# Interface substitutions in a minibinder against a GPW/gp25 family protein

The target is a GPW/gp25 family protein from Hyphomicrobiales.

Target sequence: MADSTGFSALSPAEMREDFAHVQQSVRIILTTRIGTRVMRRDFGSAIPDLIDRRMTQANVLLLYAAAADALQRWEPRFSLRKASIEAMSVQGQIELRLEGIYYPRGHRGDWSVTQSRDVTVTFGVQGGRA

Starting binder sequence: SPPSALEEIINLLRRMIRLLEDTEDEPDPRTRRINKKAAKRARKSLKKLEKKRAAGEEDESREDLILFILISMDREEREALVNVYRAYLAAQ

Here is the predicted structure of the unmutated complex.
């Protein structure tokens, strides 16, 4: 299948730039609370509702299920494989690190090309909201 | 001595499978079908975890093992697992 440039493989630089768009998509999906977009109320994830709780075993399972569900639905070109959570002690931020398989040609139906990639998503604690 | 993360997650997954397979009081046929599907998927993950234990591969964190189970499932199966897990926690 041809894109606008034919069947050529992406160069390493092109793949990095293409992944940056997918990376931003992942960040937007996971940080958008479901129900906040007027024209697309099912868009986003359940993670914003979970992230301000203690990271017990129960909350980790729920958070990971929410991430997997949201990415499967809204960014299928990034297939989640591993995750880790780190609390940033000084500012009350939580960092979610995601490792996964990126499919640079998945939007064209070609799932045979794969890369291992990482995405980091940062969530702020909502401590001052009036 | 305390059980390893792998042992803990194997035991948890066995409990979740039993809850998914316990359909005696579930009146909704769609929910019974989805729970059975999720249990079947979870049993495949359980076999893989048991192989890891037999091979001595016990360095994975609890969090890694939880994600391993979840990414093997589709959305329906994850929802079913989460539902029985929430019920299990509420009963503790």
């Amino acid at each position: 299948m041809a894109d606008s440039t034919g069947f050529s493989a992406l160069s390493p630089a092109e793949m990095r730039e293409d992944f940056a768009h997918v990376q931003q998509s992942v960040r937007i999906i996971l940080t958008t609370r479901i129900g906040t977009r007027v024209m697309r109320r099912d868009f986003g994830s359940a993670i914003p509702d979970l992230i301000d709780r203690r990271m017990t075993q129960a909350n980790v399972l729920l958070l990971y299920a929410a991430a997997a569900d949201a990415l499967q639905r809204w960014e299928p070109r990034f297939s989640l494989r591993k995750a880790s959570i780190e609390a940033m002690s000084v500012q009350g931020q939580i960092e979610l690190r995601l490792e996964g398989i990126y499919y640079p040609r998945g939007h064209r139906g070609d799932w045979s090309v794969t890369q291992s990639r990482d995405v980091t998503v940062t969530f702020g604690v909502q401590g001052g909201r009036a | 001595s305390p059980p390893s993360a792998l042992e803990e997650i194997i035991n948890l997954l066995r409990r979740m499978i039993r809850l998914l397979e316990d359909t005696e009081d579930e009146p909704d046929p769609r929910t019974r079908r989805i729970n059975k599907k999720a249990a079947k998927r979870a049993r495949k993950s359980l076999k893989k975890l048991e192989k890891k234990r037999a091979a001595g591969e016990e360095d994975e964190s609890r969090e890694d093992l939880i994600l391993f189970i979840l990414i093997s499932m589709d959305r329906e199966e994850r929802e079913a697992l989460v539902n029985v897990y929430r019920a299990y926690l509420a009963a503790q």

All structures and binding changes described here are computational predictions, not experimental observations.

## Helices 3 and 4 of the binder

Step 1 changes the binder's Glu63 to Lys, Ile66 to Met and Leu89 to Ile. In helix 3, Glu63 lies against target Val60 and Tyr64, and Ile66 against target Leu61; in helix 4, Leu89 grazes target Ala58. The combination is strongly disfavored by the calculation, and the starting design stands. Met66 keeps its predecessor's contact and Ile89 meets target Ala58 more fully, but Lys63 loses target Val60. A long, positive side chain may suit position 63 poorly, although its effect is not isolated.

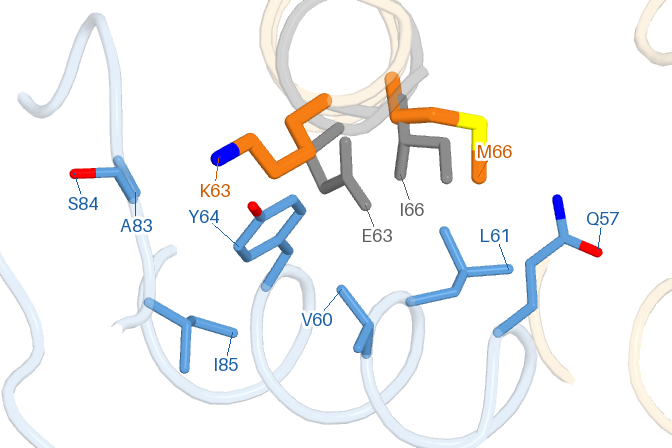
Glu63 to Lys and Ile66 to Met near target Val60, Leu61 and Tyr64, with old side chains gray, new ones orange and target residues blue. Dashes in these pictures mark polar contacts in a single prediction; only those that persist from model to model count as bonds in the text.

Step 2 combines Ser1 to Asn, Glu63 to Asp and Ile71 to Val. Ser1 has no stable target contact, Glu63 touches target Val60 and Tyr64, and Ile71 rests on target Arg81. This variant is predicted to boost binding and becomes the best design so far. Asp63 hydrogen-bonds to target Tyr64, and binder Asp64 now meets target Lys82. Val71 only brushes target Leu80, while Asn1 stays unengaged. The shorter acid at position 63 plausibly sits better beside the tyrosine hydroxyl, but the gain belongs to the set.

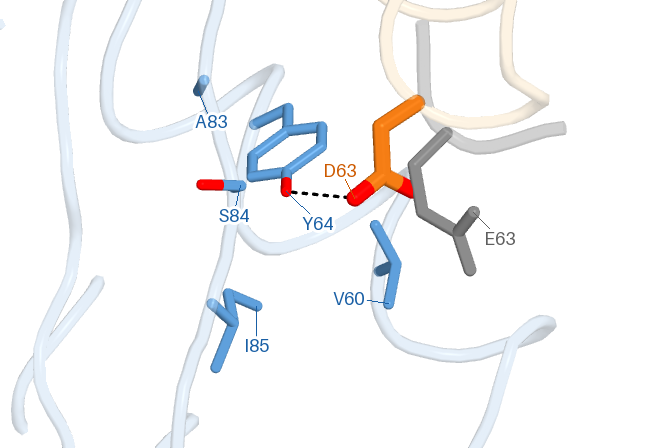
Glu63 to Asp beside target Val60, Tyr64 and Ser84.

Step 3 introduces Asp63 to Tyr, Met73 to Gln and Arg78 to Lys. Asp63 bonds to target Tyr64, and the loop residue Met73 skims target Gln72. Arg78 lies over target Ala68, forming a salt bridge with Asp69 and a hydrogen bond with Gln72. By the model, the variant is far less likely to bind, and it is dropped. It cannot be placed reliably on the target. Tyrosine may crowd position 63, and lysine may fail to span both of the arginine's polar partners.

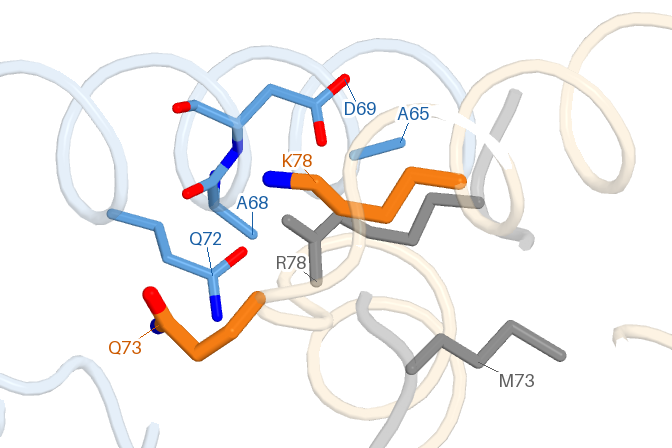
Arg78 to Lys and Met73 to Gln, overlaid on the earlier design's pose near target Ala68, Asp69 and Gln72.

In step 4, the substitutions are Arg62 to Glu, Val71 to Ile and Arg86 to Gln. Arg62 contacts target Gln57, Val71 brushes target Leu80, and Arg86 lies on target Leu62 near the like-charged target Arg53. The set is expected to reduce affinity and is not kept. Ile71 regains target Arg81 and Gln86 retains target Leu62, but Glu62 scarcely reaches target Gln57 and binder Tyr85 loses target Leu62. The lost packing may outweigh any relief of charge repulsion.

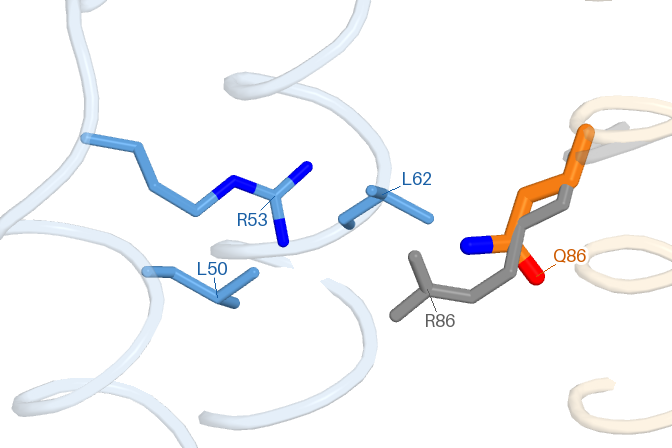
Arg86 to Gln with target Leu50, Arg53 and Leu62.

Step 5 tests Ile66 to Leu alone, at a residue resting on target Leu61. The calculation disfavors it, so isoleucine stays. Leucine touches the same partner, and binder Arg86 is no longer close to target Arg53. These contacts do not explain the result.

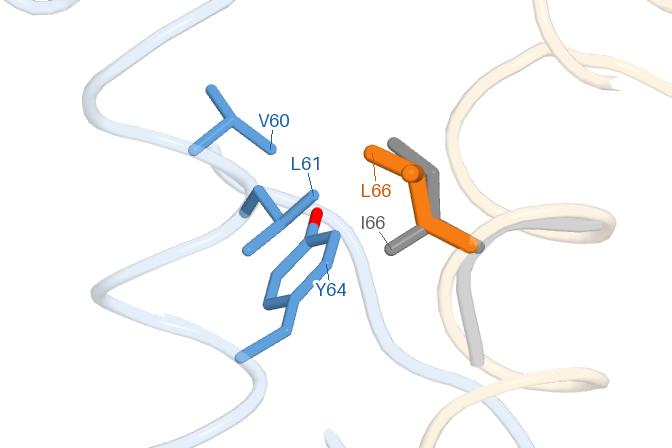
Ile66 to Leu facing target Val60, Leu61 and Tyr64.

Step 6 changes Arg62 to Gln, Asp63 to Phe and Arg78 to His. The original residues engage target Gln57, Tyr64 and the Ala68/Asp69/Gln72 patch, respectively. Binding is predicted to diminish sharply, and the variant is set aside. No dependable bound arrangement emerges. Phenylalanine cannot supply the aspartate's hydrogen bond, and the shorter, mostly neutral histidine is probably a poor replacement for arginine.

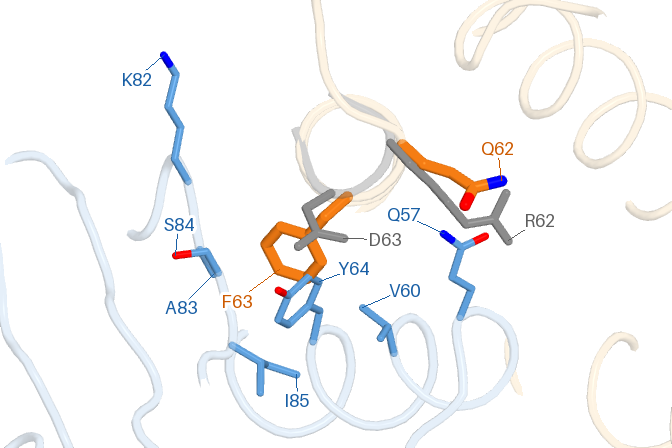
Asp63 to Phe and Arg62 to Gln, superimposed on the earlier design's pose beside target Gln57, Val60 and Tyr64.

Step 7 brings together Arg62 to Asn, Leu70 to Ala and Arg75 to Val. Arg62 touches target Gln57, Leu70 covers target Tyr64 and Ala65, and Arg75 sits near the positive target Arg73. The result is heavily disfavored by the calculation and is discarded. Its binding geometry is uncertain. Loss of leucine's central hydrophobic surface is one plausible cause.

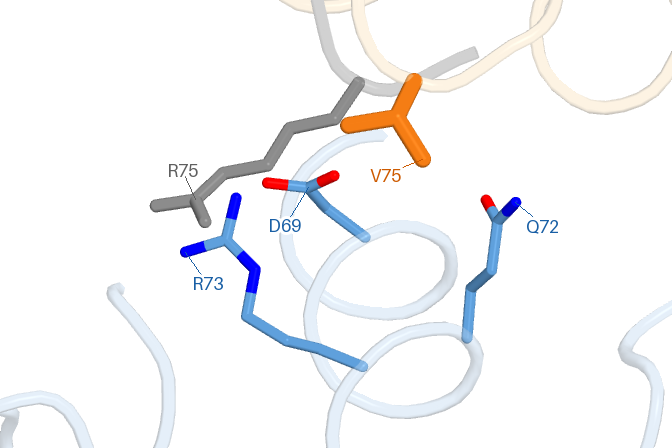
Arg75 to Val near target Asp69, Gln72 and Arg73.

Step 8 makes the substitutions Arg62 to Ser, Val71 to Ile and Arg78 to His. Beforehand, Arg62 meets target Gln57, Val71 grazes target Leu80, and Arg78 links target Asp69 and Gln72. A large reduction in affinity is expected, leaving the step 2 design in place. Ser62 has no lasting contact, while Ile71 and His78 touch the target only lightly. Binder Arg75 takes over the salt bridge to target Asp69, apparently without making up for the lost packing and hydrogen bond.

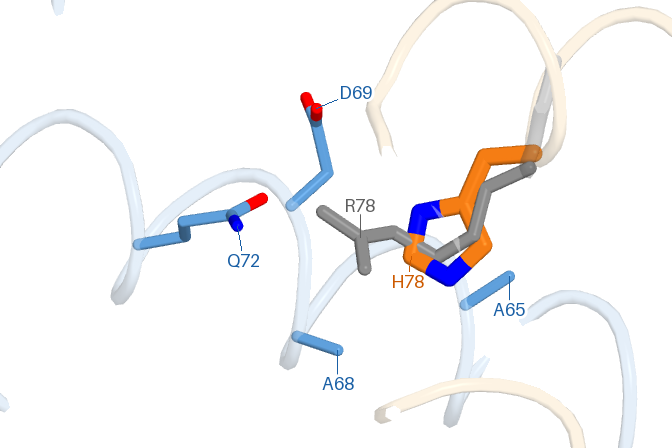
Arg78 to His over target Ala65, Ala68, Asp69 and Gln72.

## Helix 2 and the contacts around target Lys82

Step 9 changes Pro29 to Ala in helix 2, where the proline has no persistent target contact. Predicted binding is essentially unchanged, and proline is retained. Alanine is likewise away from the target, which probably accounts for the neutral result, although the contact between binder Asp64 and target Lys82 disappears.

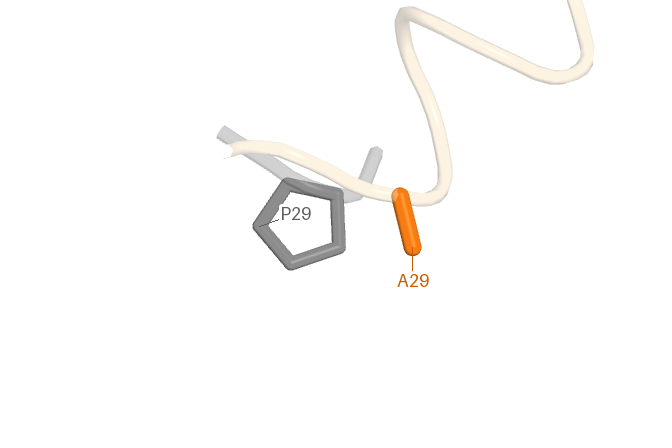
Pro29 to Ala, with no target residue close enough to show.

Step 10 changes the binder's Asp64 to Leu, at a residue lying against target Lys82. The model finds this variant much less likely to bind, and it is rejected. No credible complex is obtained. An acid probably complements the lysine better than a nonpolar group does, but step 9 loses that contact without penalty, so its loss alone is an incomplete explanation.

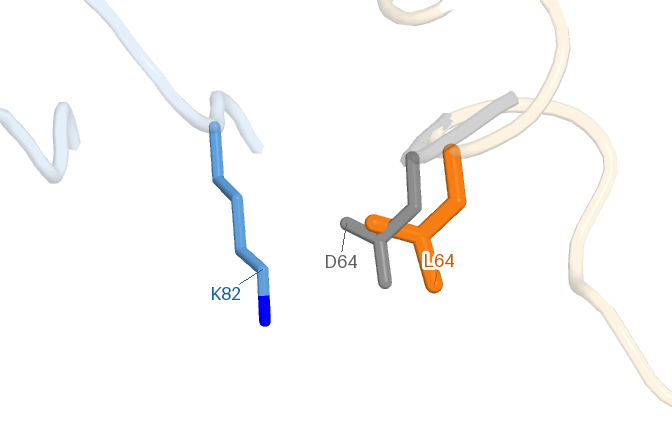
Asp64 to Leu next to target Lys82.

Step 11 tests Leu67 to Met, where leucine sits among target Tyr64, Leu80, Lys82 and Ala83. The substitution is expected to enhance affinity and is carried forward. Methionine keeps these partners, while binder Asp63 gains target Ser84 and binder Val71 gains target Arg81. A flexible, unbranched side chain may let helix 3 settle more closely against the target strand.

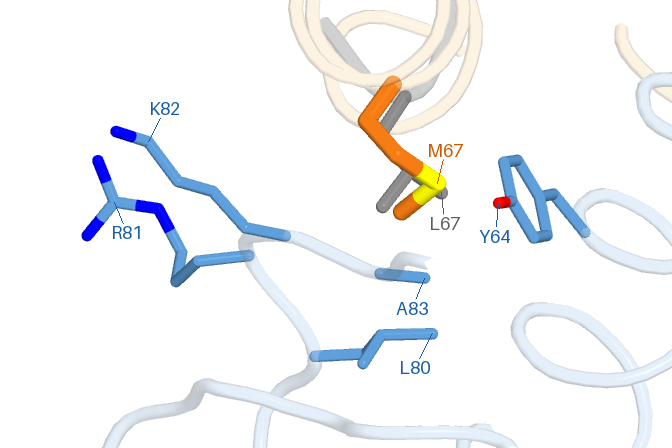
Leu67 to Met among target Tyr64, Leu80, Lys82 and Ala83.

Step 12 changes Met67 to Phe within that same cluster of target residues. It is predicted to diminish binding greatly, so methionine remains. The ring keeps the existing partners and adds target Arg81, but binder Asp63 loses target Ser84. Rigid bulk may disturb the seating of the helix even while touching more of the target.

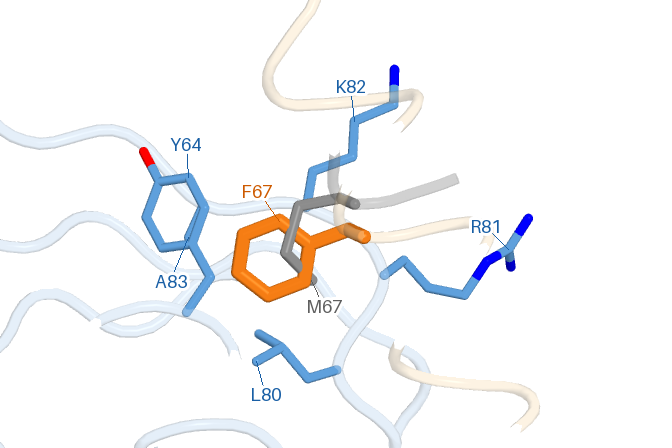
Met67 to Phe between target Tyr64 and the strand from Leu80 to Ala83.

## Along the target helix from Ala58 to Arg73

Step 13 combines Asp63 to Ser, Ile66 to Leu and Arg75 to Leu. Asp63 bonds to target Tyr64 and touches target Ser84, Ile66 rests on target Leu61, and Arg75 is near target Arg73. The calculation favors this set, making it the best design so far. Ser63 preserves the aspartate's contacts, and Leu66 adds target Tyr64. Leu75 lies against target Asp69, Gln72 and Arg73, while binder Arg78 gains target Ala65. Exchanging charge repulsion for packing at position 75 may help, though no substitution is isolated. Since Leu66 alone is disfavored in step 5, it may depend on its new neighbors or be offset by them.

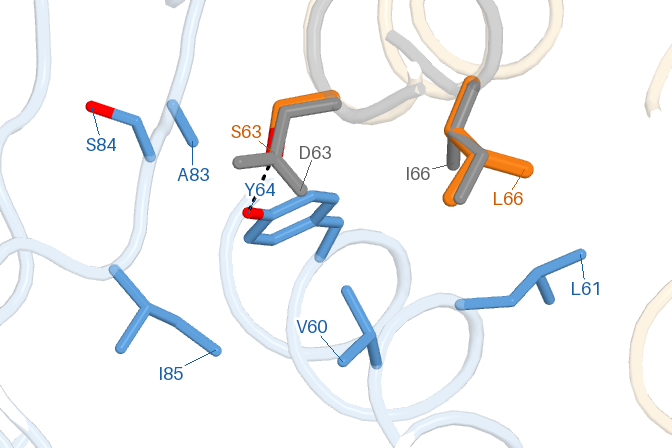
Asp63 to Ser and Ile66 to Leu around target Leu61, Tyr64 and Ser84.

Step 14 introduces Ser63 to Leu, Met67 to Ile and Leu75 to Asn. Ser63 bonds to target Tyr64, Met67 sits between that ring and the target strand, and Leu75 covers target Asp69, Gln72 and Arg73. The changes are expected to reduce affinity severely and are not adopted. The model settles on no clear placement. A lost hydrogen bond, branching at position 67 and less nonpolar surface at position 75 could each contribute.

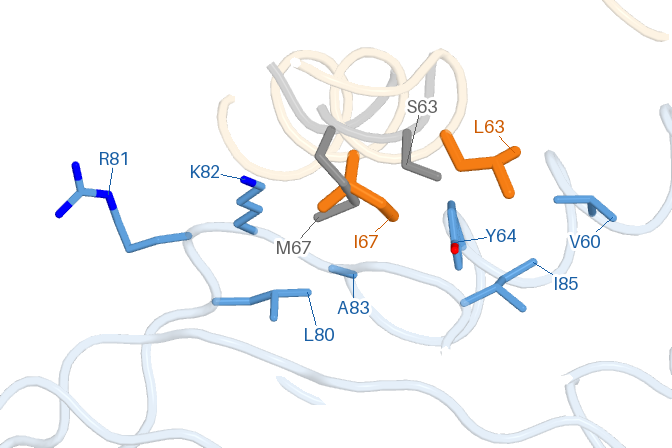
Met67 to Ile and Ser63 to Leu near target Val60, Tyr64 and Leu80.

Step 15 changes Met67 to Gln, Asp74 to Glu and Tyr85 to Glu. Met67 occupies its site by target Tyr64 and Leu80, and Asp74 skims target Gln72. Tyr85 covers target Ala58, Leu61 and Leu62 and hydrogen-bonds to the Ala58 backbone. The calculation strongly disfavors the variant, which is abandoned. Its contacts cannot be assigned with confidence, but polar replacements at positions 67 and 85 probably suit these largely hydrophobic sites poorly.

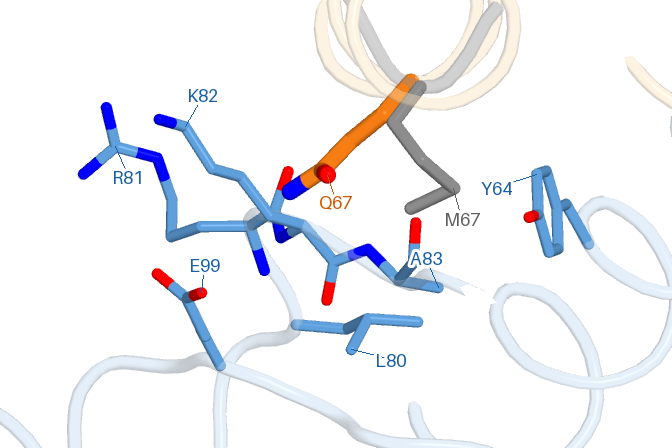
Met67 to Gln, overlaid on the earlier design's pose by target Tyr64, Leu80 and Lys82.

Step 16 consists of Leu12 to Ile, Val71 to Pro and Leu75 to Phe. Leu12 grazes target Leu61, Val71 contacts target Arg81, and Leu75 rests on target Asp69, Gln72 and Arg73. By the model, binding becomes far less likely, and the set is not retained. The bound arrangement is unresolved. Proline may distort helix 3, and phenylalanine may be too bulky for its site.

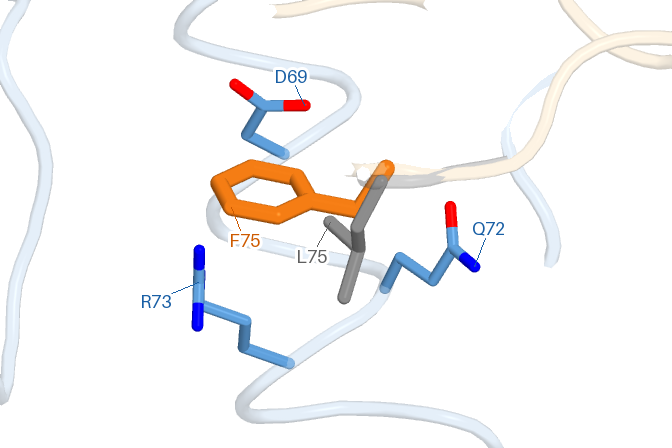
Leu75 to Phe, placed on the earlier design's pose near target Asp69, Gln72 and Arg73.

## The interface as a whole

The best design overall comes from step 13 and is strongly favored by the calculation over the start. Its net substitutions are Ser1 to Asn, Glu63 to Ser, Ile66 to Leu, Leu67 to Met, Ile71 to Val and Arg75 to Leu.

Final binder sequence: NPPSALEEIINLLRRMIRLLEDTEDEPDPRTRRINKKAAKRARKSLKKLEKKRAAGEEDESRSDLLMFILVSMDLEEREALVNVYRAYLAAQ

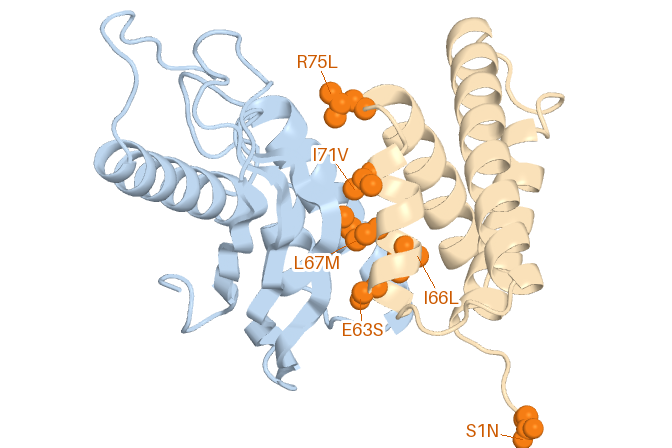
The final complex, with the target pale blue, the binder pale orange and side chains that differ from the start as orange spheres.

The predictions favor a helix 3 that surrounds target Tyr64 with nonpolar side chains at binder positions 66, 67 and 70. Single substitutions support flexible methionine over leucine or phenylalanine at 67, and aspartate over leucine at 64, where the final model shows a salt bridge to target Lys82.

The remaining preferences rest on combined substitutions and modelled contacts. They point to a small hydrogen-bonding residue at binder position 63, leucine at 75, and arginine at 78 to engage target Asp69 and Gln72. Binder Val82, Tyr85, Arg86 and Leu89 cover the target patch formed by Ala58, Leu61 and Leu62. The predictions disfavor designs with large residues at 63, alanine at 70, proline at 71, lysine or histidine at 78, or polar replacements for Met67 and Tyr85.